# Nanobody design against a carrier domain-containing protein

The starting design was a 122-residue nanobody (VHH) modelled against a carrier domain-containing protein. All structures and binding outcomes here were computed, and none was tested experimentally.

Target sequence: MTADRVRAIWCRELQRDDIMPDDDFFALGGDSLIMVRIQGAFIEELGAEVLMDQLFLHPTVGSIAAYIDSRAALAP

Starting nanobody: QVQLQESGGGLVQAGGSLRLSCAVSGSSISLYIMGWYRQAPGKQREFVASILSDGHTKYRDSVKGRFTISRDNAKNTVYLQMNSLKPEDTAVYYCNALLSRFTLPAGDQLYWGQGTQVTVSS

Folding the sequences together gives this model.
């Protein structure tokens, strides 16, 4: 569920429709500006405040979606 | 007010080495993810390496084992040590600074240098 929403944001911002959960953001042609737009979309569309360090540490759809879910489990 | 200036580029033979420097003024590099990107003529800018504020590093697969990113917080400078250079490494190299611990508008969050040319002759 979170991964599907994350994938949709990545596909839009990277202008691709072929993104798999383990594809690395930078290998897909991502750059720092696109990552800033993704961070903003996470806040606006998912309500997920994800710091830039975490986006770099979790550079796949699967890994950042798992990070977001782990944070939601800790927030009441 | 944050400004980045790259230096250390030049012409080098294949197999050679260069060290790029990125001097930062106007803010402390400790607040940023520092990165190197490159752009060859007619191609999109591509990621080369990054170093997070905690020292964690990431590299493009094609440069792993050949390039090393490092930072010196006291000199407010980031380096890219490039060894075993190949003609396909020829590009303009840019450093950037991406604010790591806060969310701000993009114009206040991401800064780029002007670039330094690296040319690797065969």
């Amino acid at each position: 569920m979170t991964a599907d929403r994350v994938r949709a944001i990545w596909c839009r911002e990277l202008q691709r429709d072929d993104i798999m959960p383990d594809d690395d953001f930078f290998a897909l042609g991502g750059d720092s500006l696109i990552m800033v737009r993704i961070q903003g979309a996470f806040i606006e569309e998912l309500g997920a405040e994800v710091l830039m360090d975490q986006l770099f540490l979790h550079p796949t759809v699967g890994s950042i979606a798992a990070y977001i879910d782990s944070r939601a489990a800790l927030a009441p | 007010q944050v400004q980045l200036q790259e230096s250390g580029g030049g012409l080098v033979q294949a197999g050679g080495s260069l060290r790029l420097s990125c001097a930062v003024s106007g803010s402390s590099i400790s607040l940023y993810i520092m990165g190197w990107y490159r752009q060859a003529p007619g191609k999109q800018r591509e990621f080369v390496a990054s170093i997070l504020s905690d020292g964690h590093t990431k590299y493009r697969d094609s440069v792993k084992g050949r390039f090393t990113i490092s930072r010196d917080n006291a000199k407010n400078t980031v380096y890219l040590q490039m060894n075993s250079l190949k003609p396909e490494d020829t590009a303009v190299y840019y450093c950037n600074a991406l604010l790591s611990r806060f969310t701000l508008p993009a114009g206040d969050q991401l800064y780029w240098g002007q670039g330094t040319q690296v040319t690797v002759s065969s």

Residues are numbered sequentially along each chain, without an antibody numbering scheme.

The nanobody sat against a largely helical face of the target. Its I33, S50, L52, H56 and L98 gathered around the target's hydrophobic M52, F56 and L57. Nearby, nanobody Y37 and N96 hydrogen-bonded to target S32. At one edge, nanobody F47 and K58 met target F26, while CDR3 reached across to target L33, Q39 and I43. The starting design served as the first lead.

Design 1. L52G and L110V were made together. In CDR2, L52 had rested against the target's D53, F56 and L57, and in CDR3, L110 had covered target S32 and L33. Predicted binding was greatly reduced, and no reliable pose emerged. Both edits removed nonpolar surface, a plausible cause, though their effects could not be separated.

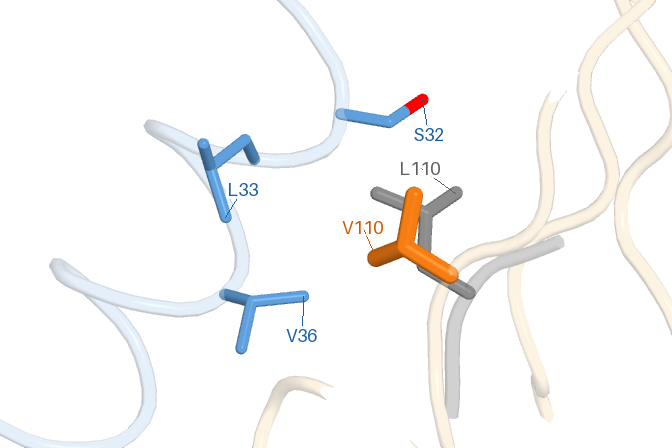
L110V is shown near target S32, L33 and V36, with the old side chain gray, the new one orange and target residues blue. Throughout, dashed lines are the polar contacts of just the one model drawn; the text counts only contacts that most of the models share.

Design 2. I33T changed the CDR1 isoleucine that lay against target M52 and F56. The edit was predicted to impair binding severely. The nanobody could not be placed with confidence. Threonine keeps the branched shape but is smaller and carries a hydroxyl, which probably suited these greasy neighbors poorly.

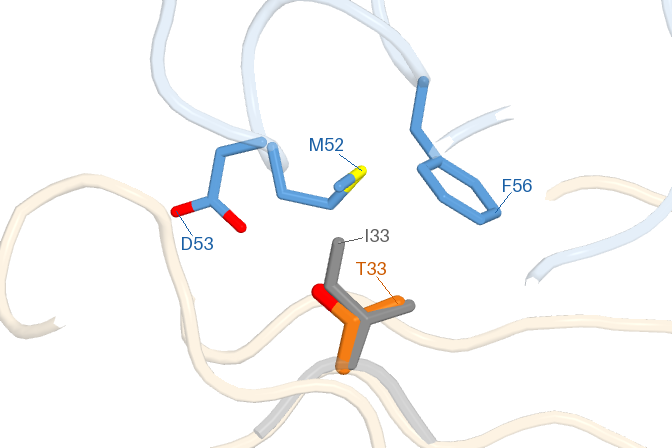
I33T is overlaid on the earlier pose beside target M52, D53 and F56.

Design 3. I33N altered the same contact with target M52 and F56, while Q109L replaced a CDR3 glutamine that had hydrogen-bonded to target Q39. The pair was predicted to diminish binding sharply, leaving no dependable pose. Asparagine brings a polar amide to a hydrophobic patch, and leucine cannot make a side-chain hydrogen bond, so either could have contributed.

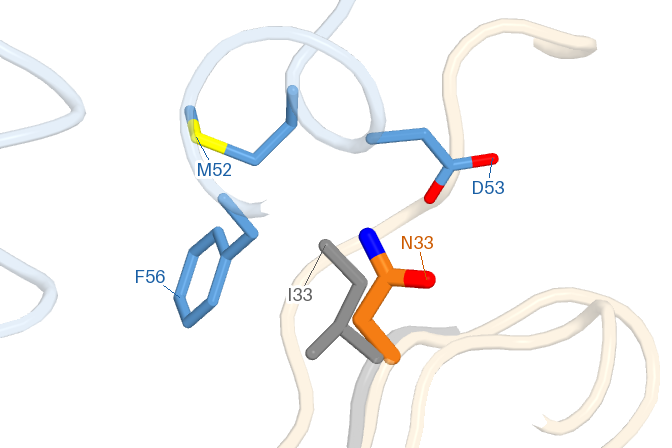
I33N is overlaid on the earlier pose with target M52, D53 and F56.

Design 4. I33P put proline in place of the isoleucine touching target M52 and F56. Predicted binding fell steeply, and the pose was uncertain. Proline is nonpolar but has less reach and constrains the backbone. Along with threonine, it suggested that this site needed isoleucine's hydrophobic bulk and shape.

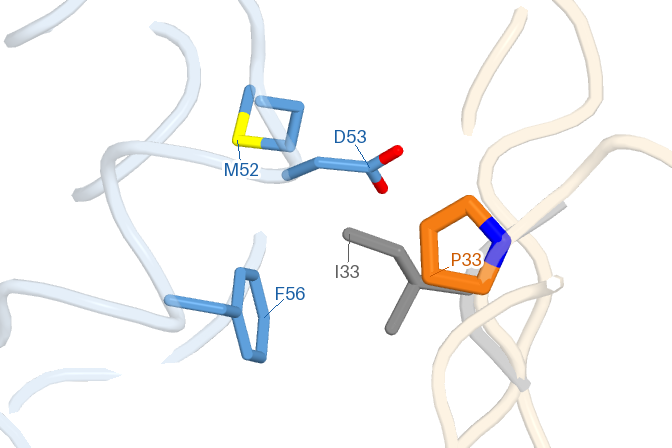
I33P is superimposed on the earlier pose near target M52, D53 and F56.

Design 5. S100A removed the hydroxyl of a CDR3 serine that only grazed target L51, M52 and D53. Predicted binding was essentially unchanged, and the edit was not kept. The backbone of A100 hydrogen-bonded to those of target M52 and D53, and the backbone of nanobody F102 gained a bond to target Q39. The hydroxyl appeared dispensable.

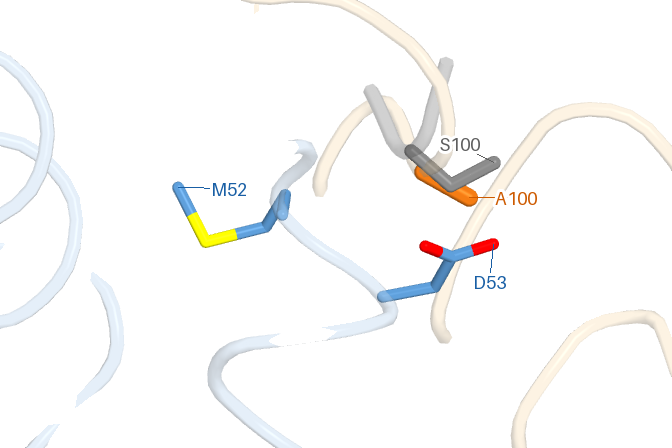
S100A is shown beside target M52 and D53.

Design 6. L52R replaced the CDR2 leucine lying against target D53, F56 and L57. This was predicted to impair binding greatly, and no convincing pose was found. Although arginine could in principle pair with D53, losing a compact hydrophobic partner for F56 and L57 probably mattered more.

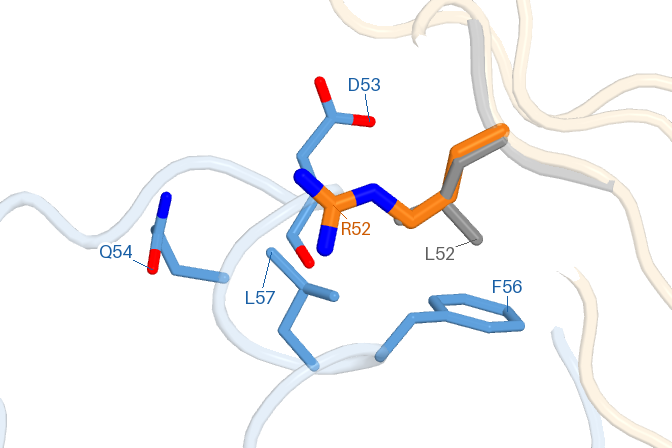
L52R is overlaid on the earlier pose among target D53, Q54, F56 and L57.

Design 7. S100E introduced an acid where serine had lightly touched target L51, M52 and D53. The prediction was for greatly reduced binding, with no settled pose. Since alanine had been tolerated, glutamate's length or its negative charge near target D53 was the likely problem.

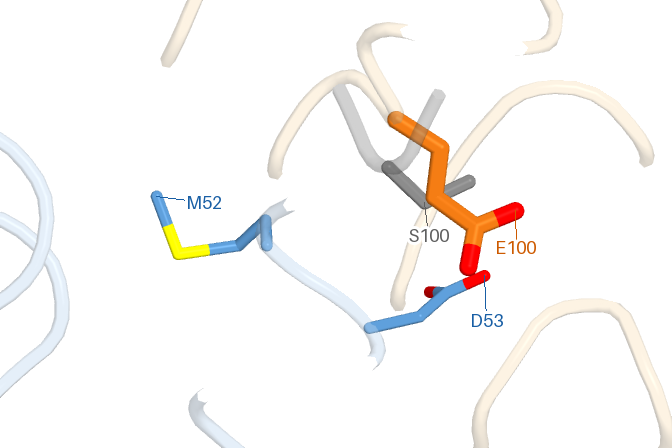
S100E is superimposed on the earlier pose next to target M52 and D53.

Design 8. L99Y and R101D changed two CDR3 residues with only faint contacts, L99 to target M52 and R101 to target L51 and D53. Together they were predicted to diminish binding substantially. Y99 still brushed M52, and D101 brushed only L51. Nanobody F102 settled against target L51, while T103 lost target I43. Reversing a charge near D53 may have been unfavorable, but the bulky tyrosine could also have disturbed the loop.

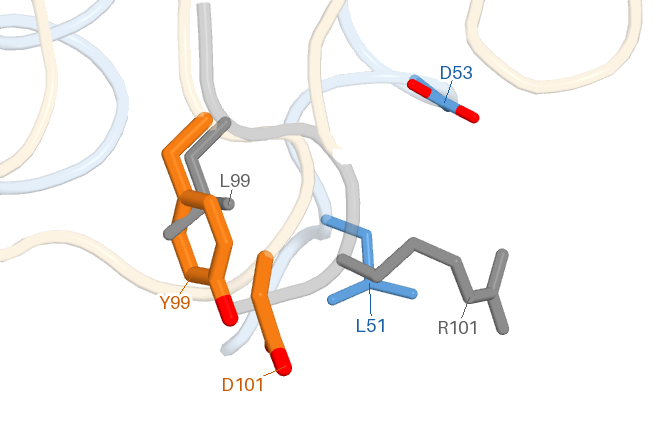
R101D and L99Y are shown with target L51 and D53.

Design 9. K58N replaced a CDR2 lysine that formed a salt bridge with target D24 and leaned on F26. Predicted binding stayed about level, so the current lead stood. N58 retained the F26 contact and hydrogen-bonded to the backbone of target F56. In CDR3, the F102 backbone bonded to target Q39, and T103 moved from target Q39 and I43 to L51. The new contacts may have offset the lost salt bridge.

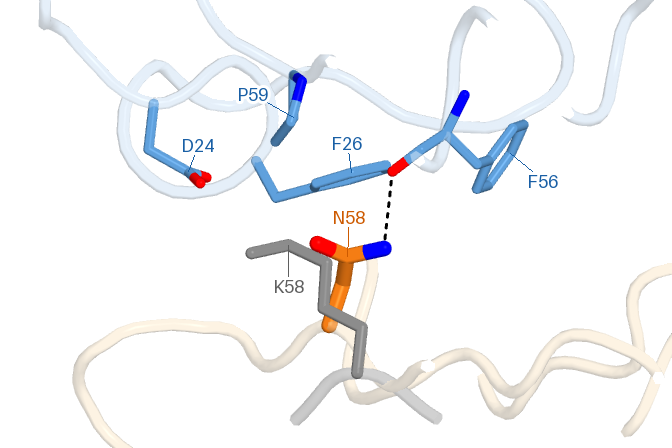
K58N is shown among target D24, F26, F56 and P59.

Design 10. N96D turned an amide into a carboxylate at the base of CDR3, where asparagine had hydrogen-bonded to target S32. The edit was predicted to boost binding greatly, and this design became the current lead. D96 bonded to the same serine, so the contacts alone did not explain the gain. A charged oxygen may have accepted that bond more strongly while keeping nearly the same shape.

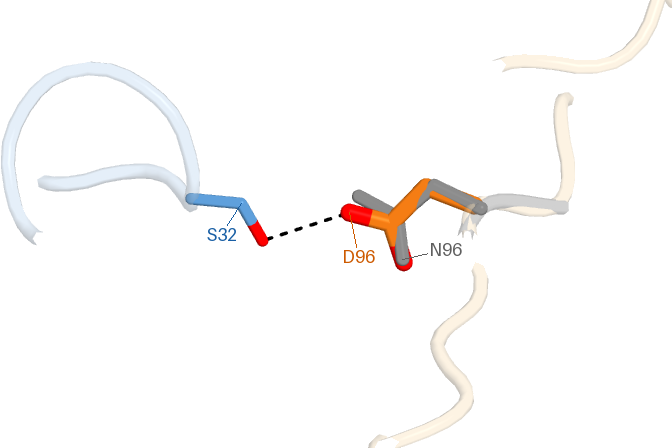
N96D is shown with target S32.

Design 11. D96V replaced the aspartate bonded to target S32. Against the current lead, predicted binding was much reduced, and no trustworthy pose remained. Valine's side chain cannot hydrogen-bond, which probably deprived the serine of an important partner.

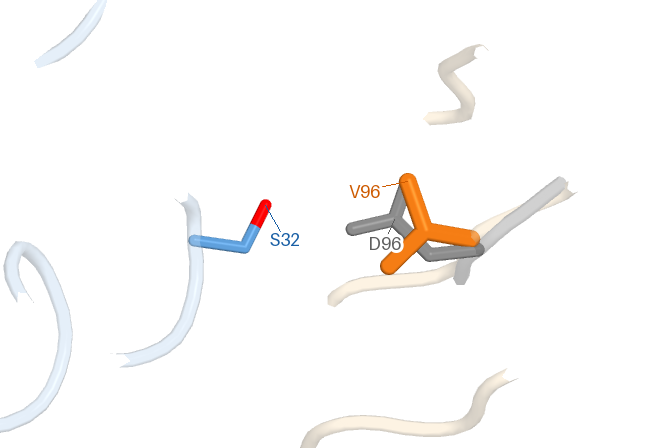
D96V is overlaid on the earlier pose beside target S32.

Design 12. P105T changed a CDR3 proline with no persistent target contact. It made no appreciable difference to predicted binding and was not carried forward. Threonine also stayed clear of the target, and the loop apparently did not depend on proline's rigidity.

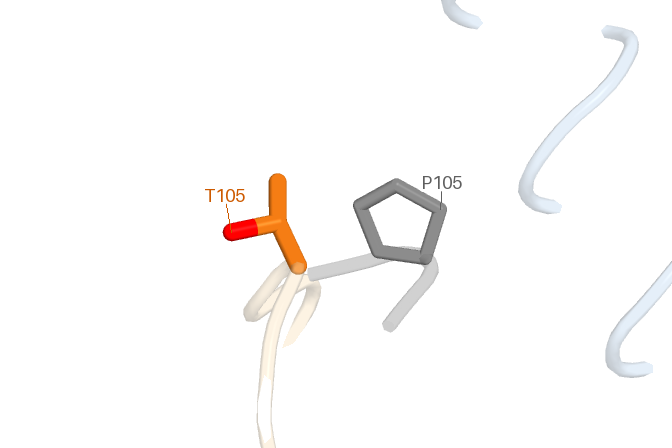
P105T is shown with the old nanobody overlaid on the new pose and no target residue close enough to draw.

Design 13. K58I and L98W were combined. K58 had engaged target D24 and F26, and L98 in CDR3 had nestled against target S32, M52 and F56. The combination was predicted to impair binding heavily, and the pose became unreliable. Design 9 had tolerated losing the salt bridge, so crowding by tryptophan was a reasonable suspect, although isoleucine was never tested alone.

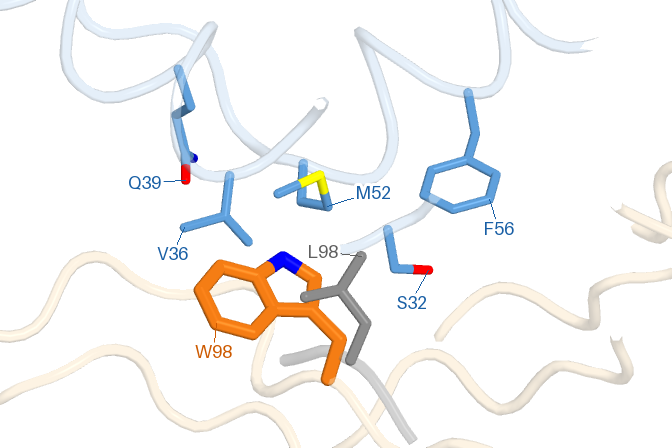
L98W is shown among target S32, V36, Q39, M52 and F56.

Design 14. T103S removed a methyl group from a CDR3 threonine that touched target I43 in the current lead. Predicted binding was roughly unchanged, and threonine was retained. S103 made no lasting target contact, suggesting that the I43 contact contributed little.

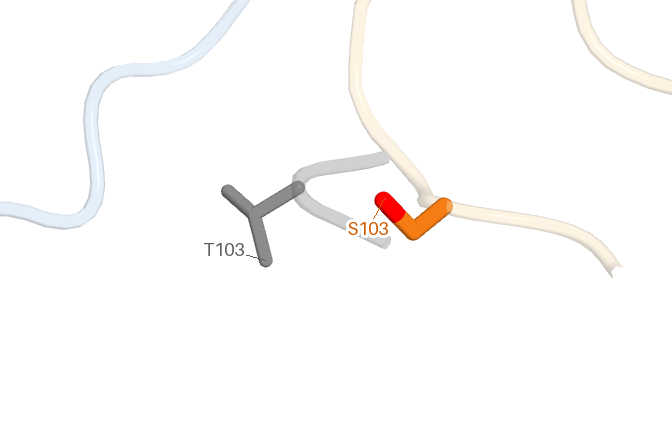
T103S is shown with the old nanobody overlaid on the new pose and no target residue within drawing distance.

Design 15. L52E and L110S made two leucines polar. L52 had contacted target D53, F56 and L57, and L110 had contacted target S32 and L33. Predicted binding dropped sharply. E52 only skimmed D53 and F56, and S110 skimmed S32, L33 and V36. Nanobody W112 picked up target L33, but Y37 lost its bond to target S32, and S50 and H56 lost target F56 and L57, respectively. Poorer hydrophobic cover, perhaps with repulsion from D53, seemed to loosen the wider interface.

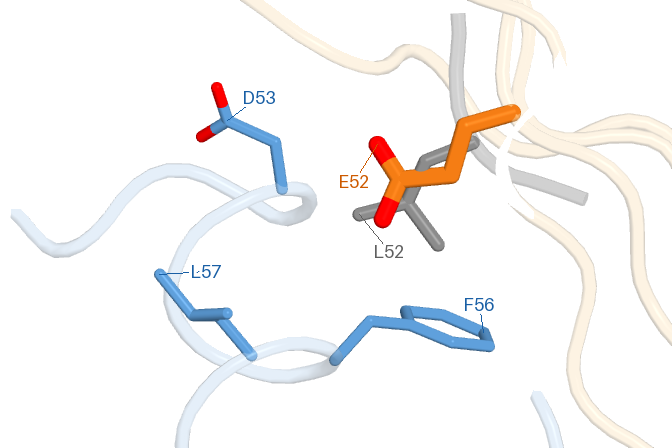
L52E is shown beside target D53, F56 and L57.

Design 16. L98V and F102A shortened two CDR3 side chains. L98 had sat against target S32, M52 and F56, while F102 had only brushed target Q39 and L51. The pair was predicted to improve binding, and the design became the current lead. V98 kept M52 and F56 but left S32, and the A102 backbone hydrogen-bonded to Q39. Nanobody R101 gained contact with target L51 and T103 bonded to target E49, while S50 lost target F56. Less bulk may have let the loop seat better, but neither edit could be credited alone.

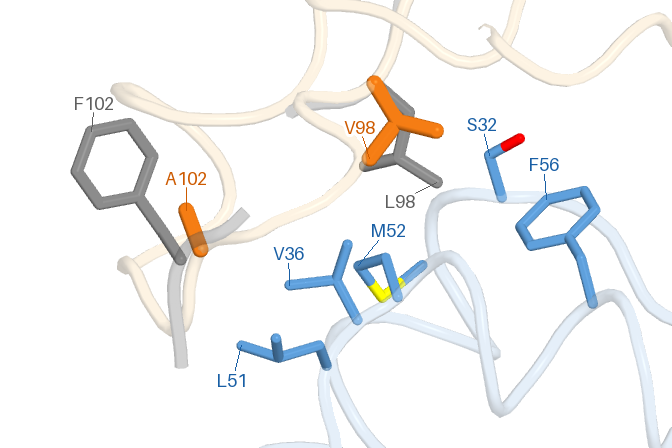
L98V and F102A are shown with target S32, V36, L51, M52 and F56.

Design 17. L99P replaced a CDR3 leucine that made only glancing contact with target M52. It was predicted to diminish binding greatly and was dropped. P99 still grazed M52, but nanobody T103 lost both its hydrogen bond and its close contact with target E49. Proline's backbone constraint may have displaced the rest of the loop.

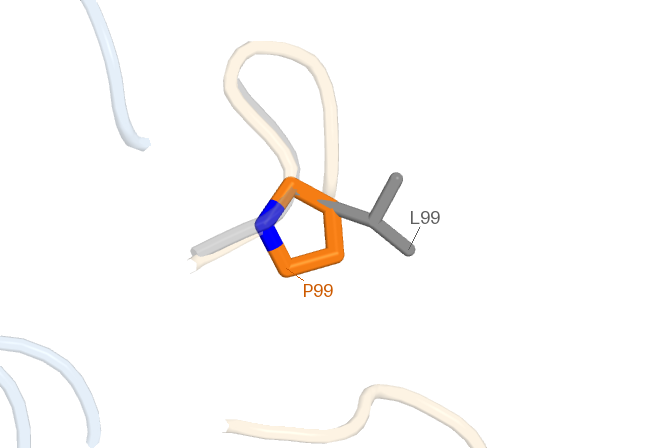
L99P is shown with no target residue close enough to draw.

The best overall was design 16, carrying N96D, L98V and F102A. Its predicted binding was greatly improved over the start, and its interface was modelled with confidence.

Final nanobody: QVQLQESGGGLVQAGGSLRLSCAVSGSSISLYIMGWYRQAPGKQREFVASILSDGHTKYRDSVKGRFTISRDNAKNTVYLQMNSLKPEDTAVYYCDAVLSRATLPAGDQLYWGQGTQVTVSS

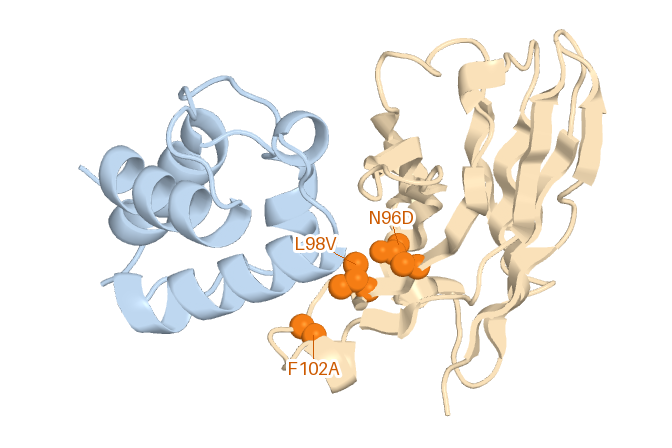
The final complex is shown with the target pale blue, the nanobody pale orange and side chains differing from the start as orange spheres.

For this target, the predictions favored hydrophobic cover over its M52, F56 and L57, supplied by nanobody I33, L52 and V98. They also favored a hydrogen-bonding partner for target S32, with aspartate the best residue tried at nanobody position 96 and Y37 bonding alongside it. Nanobody L110 covered target L33 and Q109 bonded to target Q39, though neither was edited alone. Position 58 accepted lysine or asparagine beside target F26.

Within CDR3, the predictions favored a small residue at 100 and, as a pair, valine at 98 with alanine at 102. In the final model, the S100 backbone bonded to target M52 and D53, R101 formed a salt bridge with target D53, and T103 bonded to target E49. They argued against polar residues or proline at 33, charge at 52, valine at 96, glutamate at 100 and proline at 99. Large aromatics at 98 or 99 and an acid at 101 also looked risky, on evidence from paired edits only.